# Edits at a Helical Interface: A Minibinder Against a STAS Domain-Containing Protein

The target is a STAS domain-containing protein from Polynucleobacter.

Target sequence: MPYTLPSTLTQQNALAVEADGLRDLAKLERVDCAALSDFDSSALAVLIAWQKKLRQVQRELILVSPPPKLCVLAQVYGVAELLGTPAA

Starting binder sequence: SPEAKEFERRIREMIKKLGLTVKEAFEEFLAFVKRLAKLFPKSEPAKKALAALEKAKAAGKTDKVSDILAGVNDFLELVKELKSDEDINN

A model of the two together, with the target as the first chain:
Amino acid sequence: MPYTLPSTLTQQNALAVEADGLRDLAKLERVDCAALSDFDSSALAVLIAWQKKLRQVQRELILVSPPPKLCVLAQVYGVAELLGTPAA
Amino acid sequence: SPEAKEFERRIREMIKKLGLTVKEAFEEFLAFVKRLAKLFPKSEPAKKALAALEKAKAAGKTDKVSDILAGVNDFLELVKELKSDEDINN
């Protein structure tokens, strides 16, 4: 039942991915990042939007296998604790 | 402020770890703030951070770390909003 991120998550598809994940919030309690390889900070923005929605209904975003670059960006921008990314 | 100095340190670390030029780091941060402003259109800190960065870009000020920090105080306020339980999205 996890939500599987696509391999590409950039400015071009971020809005669509964000909307797709919101169709079933329960799946976002396990977001599989293993395929994610081509991305920019739009990936962080999507995850932030999901976490805000989940917390409105007392749920928590959980990331599985976040890639190192994503963790670096989360730490730099000060959102690692919000998203639950490990220290880089 | 101490928070702004810490953010500056993190930006310099990002440049080093990701092998970016300063201009590339500016564009990365601008893109992130722009996306956040679209996702949270009611957030005044997001609007202000975006406006500051776009003003710097329009002025050609993108090649120094200080240019990346143009909207830093508003960005830090945005991060506080994102971490709070307040309903700022939609």
């Amino acid at each position: 039942m996890p939500y599987t991120l696509p391999s590409t998550l950039t400015q071009q598809n971020a809005l669509a991915v964000e909307a797709d994940g919101l169709r079933d919030l329960a799946k976002l309690e396990r977001v599989d990042c293993a395929a994610l390889s081509d991305f920019d900070s739009s990936a962080l923005a999507v995850l932030i939007a999901w976490q805000k929605k989940l917390r409105q209904v007392q749920r928590e975003l959980i990331l599985v296998s976040p890639p190192p670059k994503l963790c670096v960006l989360a730490q730099v921008y000060g959102v690692a604790e919000l998203l639950g990314t490990p220290a880089a | 402020s101490p928070e702004a100095k810490e953010f500056e340190r993190r930006i310099r670390e990002m440049i080093k770890k990701l092998g970016l030029t300063v201009k590339e780091a500016f564009e990365e941060f601008l893109a992130f703030v722009k996306r956040l402003a679209k996702l949270f259109p009611k957030s005044e800190p997001a609007k202000k951070a975006l406006a500051a960065l776009e003003k710097a870009k329009a002025a050609g000020k993108t090649d120094k770390v200080s240019d990346i920090l143009a909207g830093v105080n508003d960005f830090l306020e945005l991060v506080k909003e994102l971490k709070s339980d307040e309903d700022i999205n939609n």

Nothing described here was made or tested in a laboratory; the structures are computed, and the effects on binding are predictions.

## K83->E

What K83->E is predicted to do to binding is leave it about as it was. K83 sits in the binder's helix 5, where its side chain hydrogen-bonds to the backbone of the target's G78. E83 loses that bond and brings a negative charge near the target's E81. Two other binder contacts also go: E86 with the target's K52, and D87 with its Q56. Against this, the binder's V79 now rests on the target's V79, which may offset part of the loss. The working design keeps K83.

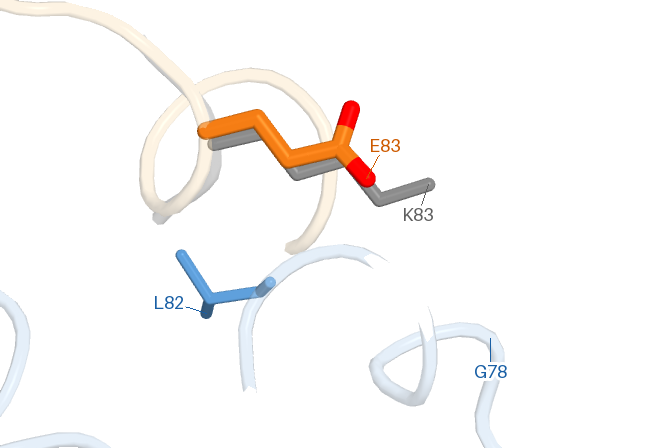
K83->E on the binder, with the old side chain in gray, the new one in orange, and the target's G78 and L82 in blue. The close-ups each come from a single predicted structure, whose polar contacts are dashed; the description keeps to bonds found in a majority of the models.

## V79->F

The mutant bearing V79->F is predicted to engage the target less tightly than the working design does. V79, in helix 5, only grazes the target's Y77, G78 and V79. The larger F79 lies firmly against Y77, but the binder's F7 loses its own contact with that tyrosine. Elsewhere, the binder's L18 gains K69 and L73, and its E28 comes up against D40. Much of this looks favorable, so the contacts do not really explain the decline; the bulk of the new ring may strain its surroundings. V79 stays.

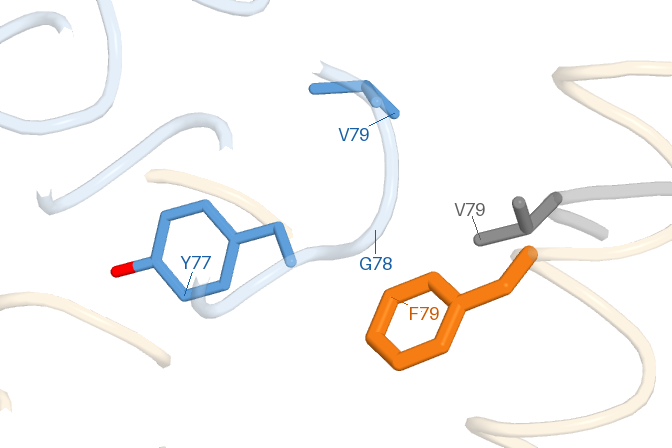
V79->F on the binder, beside the target's Y77, G78 and V79.

## E28->Q + L39->Y

If the binder is given E28->Q and L39->Y together, it will likely bind the target better. Both positions are in helix 2. E28 hydrogen-bonds to the side chain and backbone of the target's S41; Q28 keeps both bonds and also touches D40. L39 lies against E18, A45 and A49. Y39 keeps those neighbors, adds L15 and V46, and hydrogen-bonds through its side chain to the backbone of A14. The binder's L18 also gains K69, V72 and L73. The larger side chain at 39 plausibly helps by covering more nonpolar surface, but the paired edits cannot divide the credit. Both are carried forward.

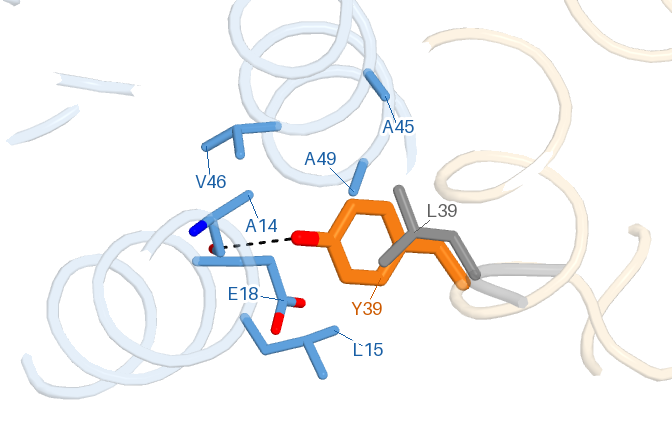
L39->Y on the binder, surrounded by the target's A14, L15, E18, A45, V46 and A49.

## R35->H

What R35->H is predicted to do to binding is strengthen it. In the working design, R35 of helix 2 lies along the target's A14, L15 and A45. H35 leaves all three and settles against Q11 and S42. The binder's F40 gains A49, while the backbone hydrogen bond from E86 to K52 disappears. One likely reason is polarity: arginine's charge finds no partner among alanines and leucine, whereas histidine meets two polar residues. H35 joins Q28 and Y39 in the working design.

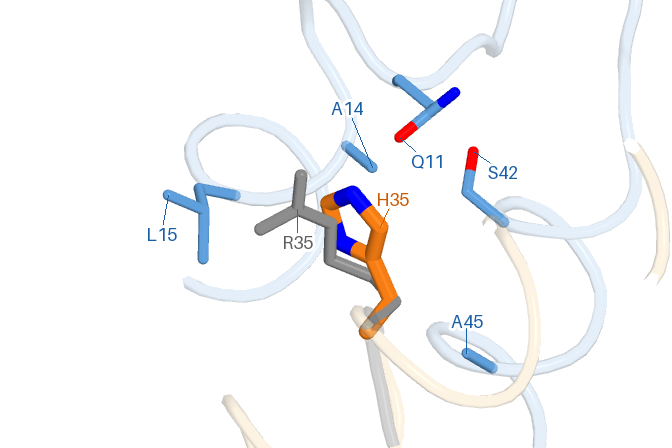
R35->H on the binder, with the target's Q11, A14, L15, S42 and A45.

## Q28->E + N89->D

The mutant bearing Q28->E and N89->D is predicted to engage the target about as tightly as the working design does. The first edit restores the starting residue in helix 2, and E28 keeps every contact Q28 had: D40, plus the hydrogen bonds to S41's side chain and backbone. N89, near the binder's C-terminus, has no steady contact, while D89 forms a salt bridge with the target's K53. That new attraction might offset some repulsion between E28 and D40, so the pair does not prove either edit neutral. Neither is adopted.

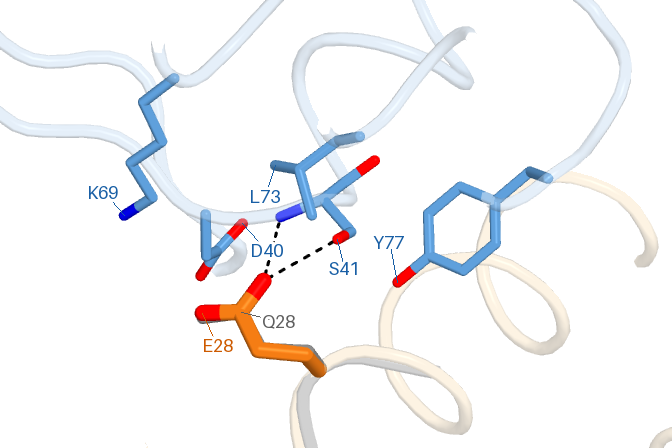
Q28->E on the binder, near the target's D40, S41, K69, L73 and Y77.

## R10->Y + L82->W

If the binder is given R10->Y and L82->W, it will likely bind the target far worse. In helix 1, Y10 still rests on the target's V76, as R10 did. In helix 5, L82 touches I48 and hydrogen-bonds through its backbone to K52. W82 keeps I48 and adds the target's V79 and L82, but loses the bond to K52. The binder's L18 also lets go of V72, and Q28 of D40. Tryptophan's size may disturb the fit around 82, though the pairing leaves the blame unassigned. R10 and L82 are retained.

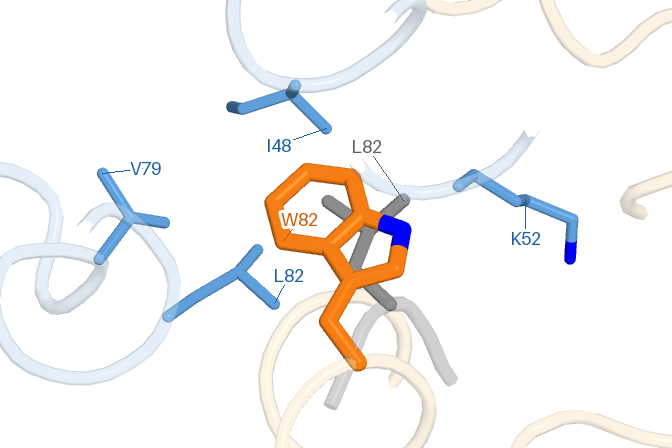
L82->W on the binder, facing the target's I48, K52, V79 and L82.

## F32->L + K38->E

What F32->L and K38->E together are predicted to do to binding is leave it about as it was. F32, in helix 2, spans the target's S41, L44, A45, I48 and Y77. L32 is smaller and gives up S41 and I48. Further along the helix, E38 touches L15 just as K38 did, and the binder's H35 gains L15 too. Leucine is still nonpolar, which may be enough for this largely nonpolar patch, although one edit could be masking the other. The working design is unchanged.

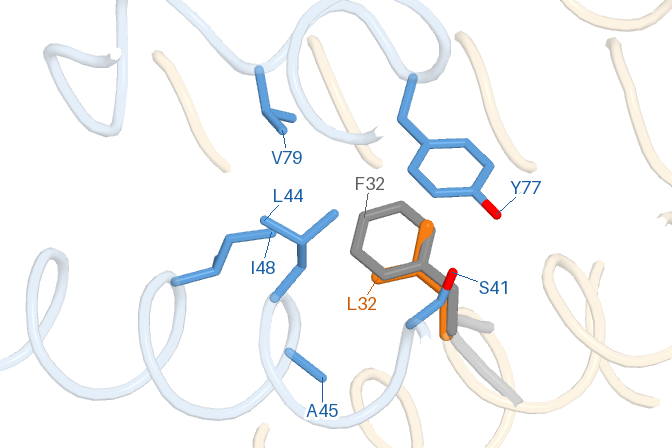
F32->L on the binder, against the target's S41, L44, A45, I48, Y77 and V79.

## K17->N + L82->Y

The mutant bearing K17->N and L82->Y is predicted to engage the target far less tightly than the working design does. K17, in helix 1, merely skims V72 and A88, and N17 has no steady contact at all. Y82 still meets I48, but the backbone hydrogen bond to K52 is gone, as it was with W82. The binder's L18 loses V72, while H35 gains L15. Two aromatic replacements at 82 have now coincided with large predicted losses, which casts suspicion on that position. Each had a companion edit, so suspicion is all it is. K17 and L82 remain.

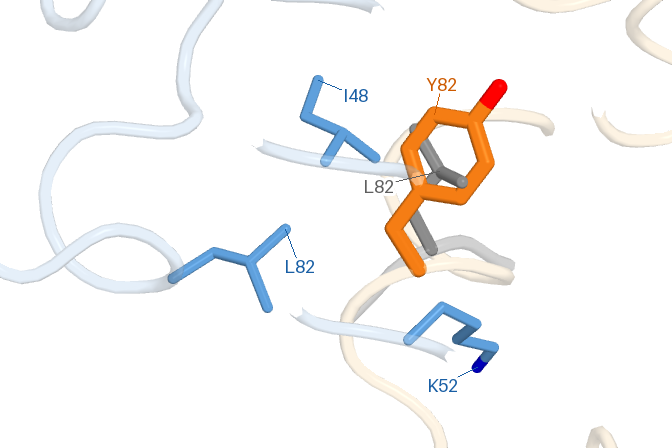
L82->Y on the binder, with the target's I48, K52 and L82.

## L36->A

If the binder is given L36->A, it will likely bind the target about equally well. L36, in helix 2, lies against the target's A45 and I48; A36 is so short that it only skims A45. The binder's K38 also loses L15. In return, Q28 gains a backbone hydrogen bond to Y77, and Y39's side chain bonds to the backbone of L15. These polar gains may compensate for the lost nonpolar contact. L36 stays in place.

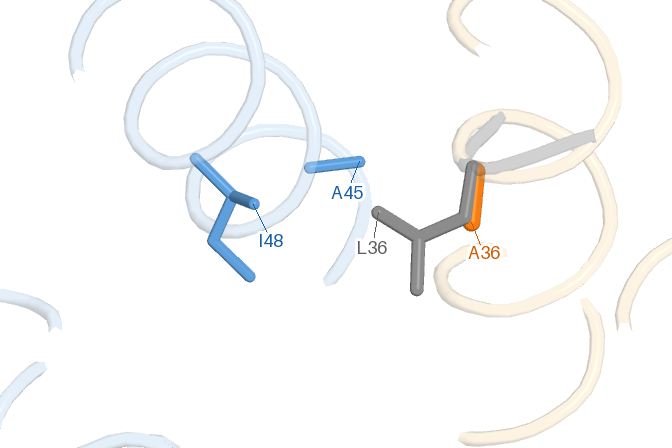
L36->A on the binder, next to the target's A45 and I48.

## R10->Q

What R10->Q is predicted to do to binding is leave it about as it was. R10 of helix 1 rests on the target's V76, and so does Q10. The edit removes a positive charge, but valine is nonpolar and offers that charge nothing to pair with, which probably explains the indifference. R10 is kept.

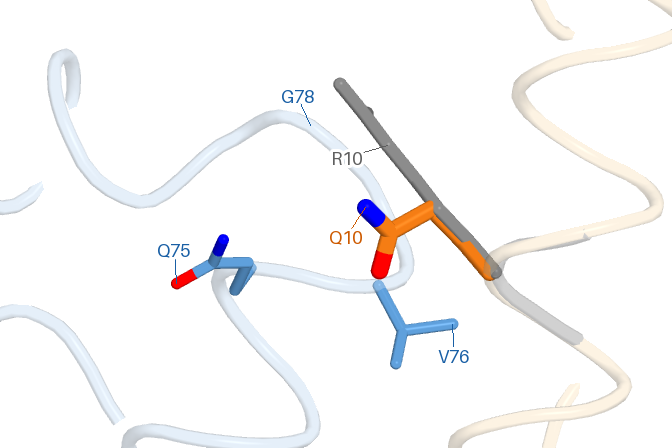
R10->Q on the binder, near the target's Q75, V76 and G78.

## F32->Y

The mutant bearing F32->Y is predicted to engage the target about as tightly as the working design does. Y32 holds the whole set of F32's neighbors: S41, L44, A45, I48 and Y77. Around it, the binder's M14 gains Y77 and H35 gains L15, while F7 loses Y77. The aromatic ring survives the edit, so the main contact surface probably does too. F32 is not replaced.

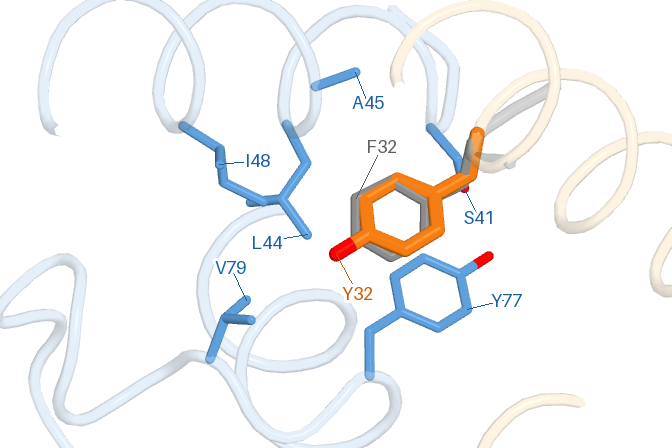
F32->Y on the binder, among the target's S41, L44, A45, I48, Y77 and V79.

## R10->K

If the binder is given R10->K, it will likely bind the target no differently, or nearly so. K10 keeps the positive charge and the contact with the target's V76. Together with Q10, it suggests that this spot needs a side chain able to lie along valine and is not particular about charge. The working design still carries R10.

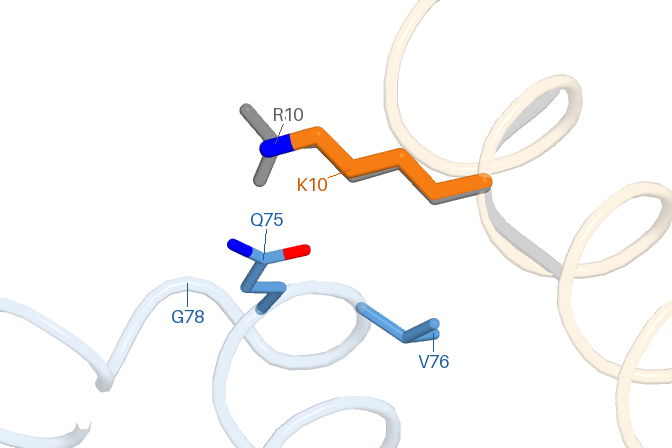
R10->K on the binder, beside the target's Q75, V76 and G78.

## Y39->L

What Y39->L is predicted to do to binding is weaken it greatly. This edit puts the starting leucine back in helix 2 while Q28 and H35 stay. L39 still reaches the target's E18, A45 and A49, but loses L15, V46 and the hydrogen bond to A14's backbone. With nothing else edited, the result shows that Y39 matters to the predicted gain. It cannot say whether the ring or the hydroxyl does the work, since leucine lacks both. Y39 stays.

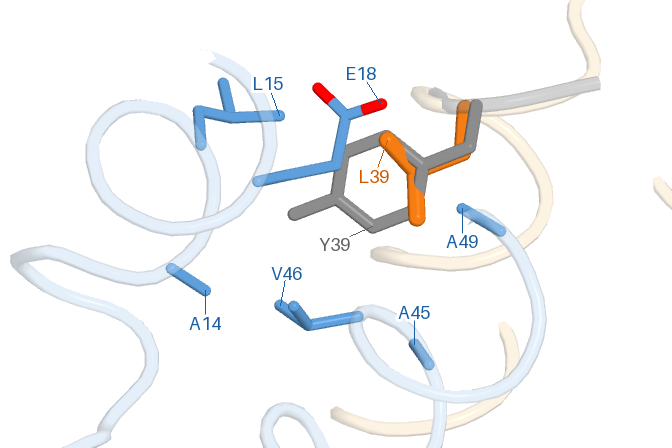
Y39->L on the binder, with the target's A14, L15, E18, A45, V46 and A49.

## F40->N

The mutant bearing F40->N is predicted to engage the target far less tightly than the working design does. F40, in the loop after helix 2, covers the target's I48, A49 and the side of K52. N40 retains only a faint touch on K52. Nearby, Y39 loses its bond to A14, K38 loses L15, and H35 trades Q11 for A45. A small polar side chain is probably a poor substitute for a large nonpolar one here. F40 is retained.

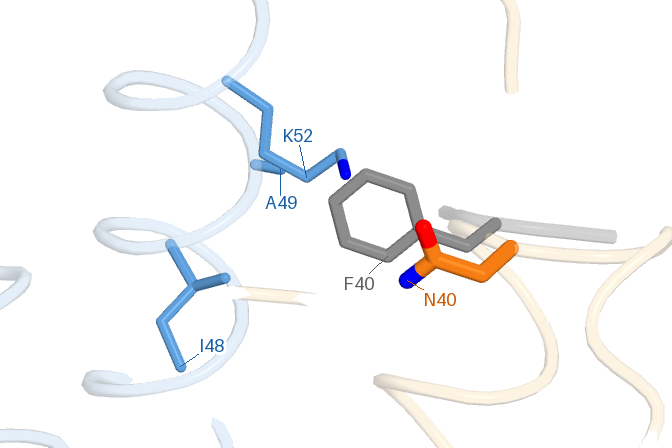
F40->N on the binder, facing the target's I48, A49 and K52.

## L36->F + E81->Q

If the binder is given L36->F and E81->Q, it will likely bind the target far worse. F36 meets A45 and I48 just as L36 did, and Q81 in helix 5 grazes K52 just as E81 did. The changes lie around them: H35 leaves Q11 and S42 for A45 and a hydrogen bond to E18, Y39 loses its bond to A14, and the binder's I88 gains K52. The bulkier F36 may be crowding its neighbors, but the pair does not isolate a cause. Neither edit is kept.

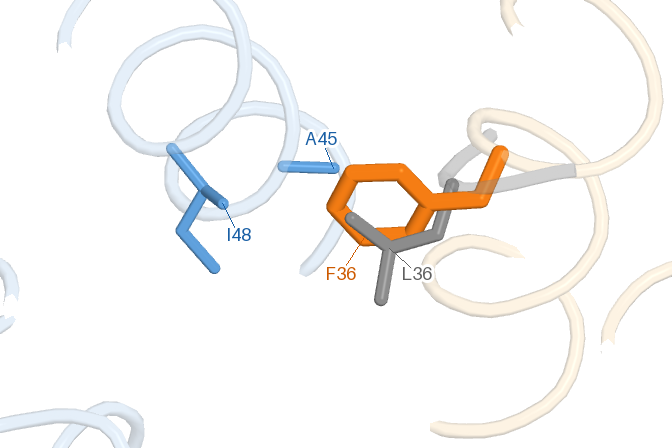
L36->F on the binder, against the target's A45 and I48.

## F75->Y

What F75->Y is predicted to do to binding is leave it about as it was. F75, in helix 5, lies against the target's Y77. Y75 does the same and adds a side-chain hydrogen bond to that residue's backbone. Q28 also gains packing against S41, but F7 loses Y77, which may cancel some of the benefit. F75 remains.

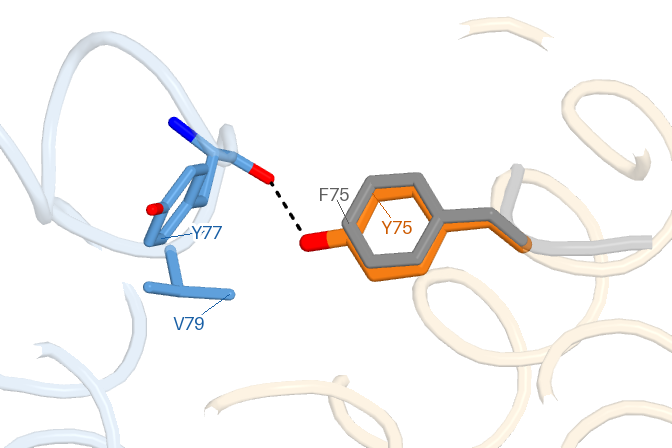
F75->Y on the binder, next to the target's Y77 and V79.

## F29->Q

The mutant bearing F29->Q is predicted to engage the target about as tightly as the working design does. F29 of helix 2 rests on the target's Y77, which Q29 only brushes. The binder's Q28 gains a backbone hydrogen bond to the same tyrosine, perhaps making up for the lost aromatic contact. F29 is left alone.

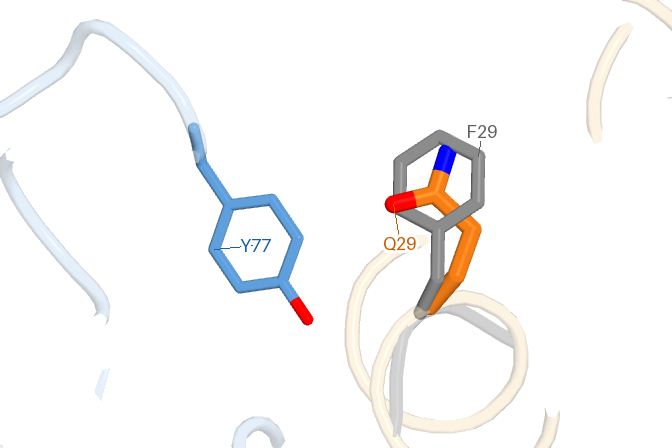
F29->Q on the binder, beside the target's Y77.

## Y39->F

If the binder is given Y39->F, it will likely bind the target about equally well. F39 loses the hydrogen bond to A14's backbone but keeps L15, E18, A45, V46 and A49. Set beside the large predicted loss with L39, this points to the aromatic ring, not the hydroxyl, as the feature that counts. Y39 stays.

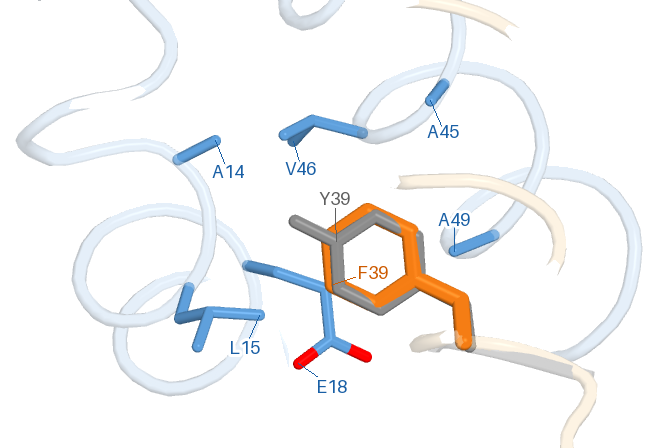
Y39->F on the binder, surrounded by the target's A14, L15, E18, A45, V46 and A49.

## The final design

The best design overall carries E28->Q, L39->Y and R35->H, and is predicted to bind far better than the starting binder.

Final binder sequence: SPEAKEFERRIREMIKKLGLTVKEAFEQFLAFVKHLAKYFPKSEPAKKALAALEKAKAAGKTDKVSDILAGVNDFLELVKELKSDEDINN

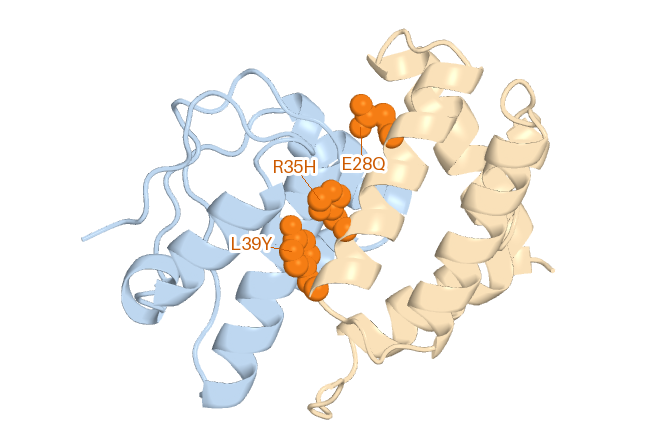
The whole final complex, with the target in pale blue, the binder in pale orange, and the side chains that differ from the start as orange spheres.

## What this target wants from a binder

The predictions favor a binder whose helix 2 and following loop cover the target's nonpolar helical surface. Position 39 wants an aromatic ring among L15, A45, V46 and A49; tyrosine and phenylalanine serve about equally, and leucine falls far short. Position 40 wants a large nonpolar side chain over I48, A49 and K52, not asparagine. At 35, histidine beside Q11 and S42 is favored over arginine, the only alternative tried.

In helix 5, leucine at 82 is the safe choice: tryptophan and tyrosine both accompanied large losses, though never alone. Valine at 79 should not be enlarged to phenylalanine. At 36, leucine and alanine both serve, while phenylalanine is doubtful because it was tried only alongside E81->Q.

Other positions are more forgiving. Position 32 accepts phenylalanine or tyrosine, and apparently leucine; position 10 accepts arginine, lysine or glutamine against V76. Single edits at 29, 75 and 83 change little, and at 28 glutamine and glutamate both hold S41, with any difference unresolved. The broad lesson is to protect the well-filled nonpolar contacts first, and not to assume that a new contact or hydrogen bond will improve binding.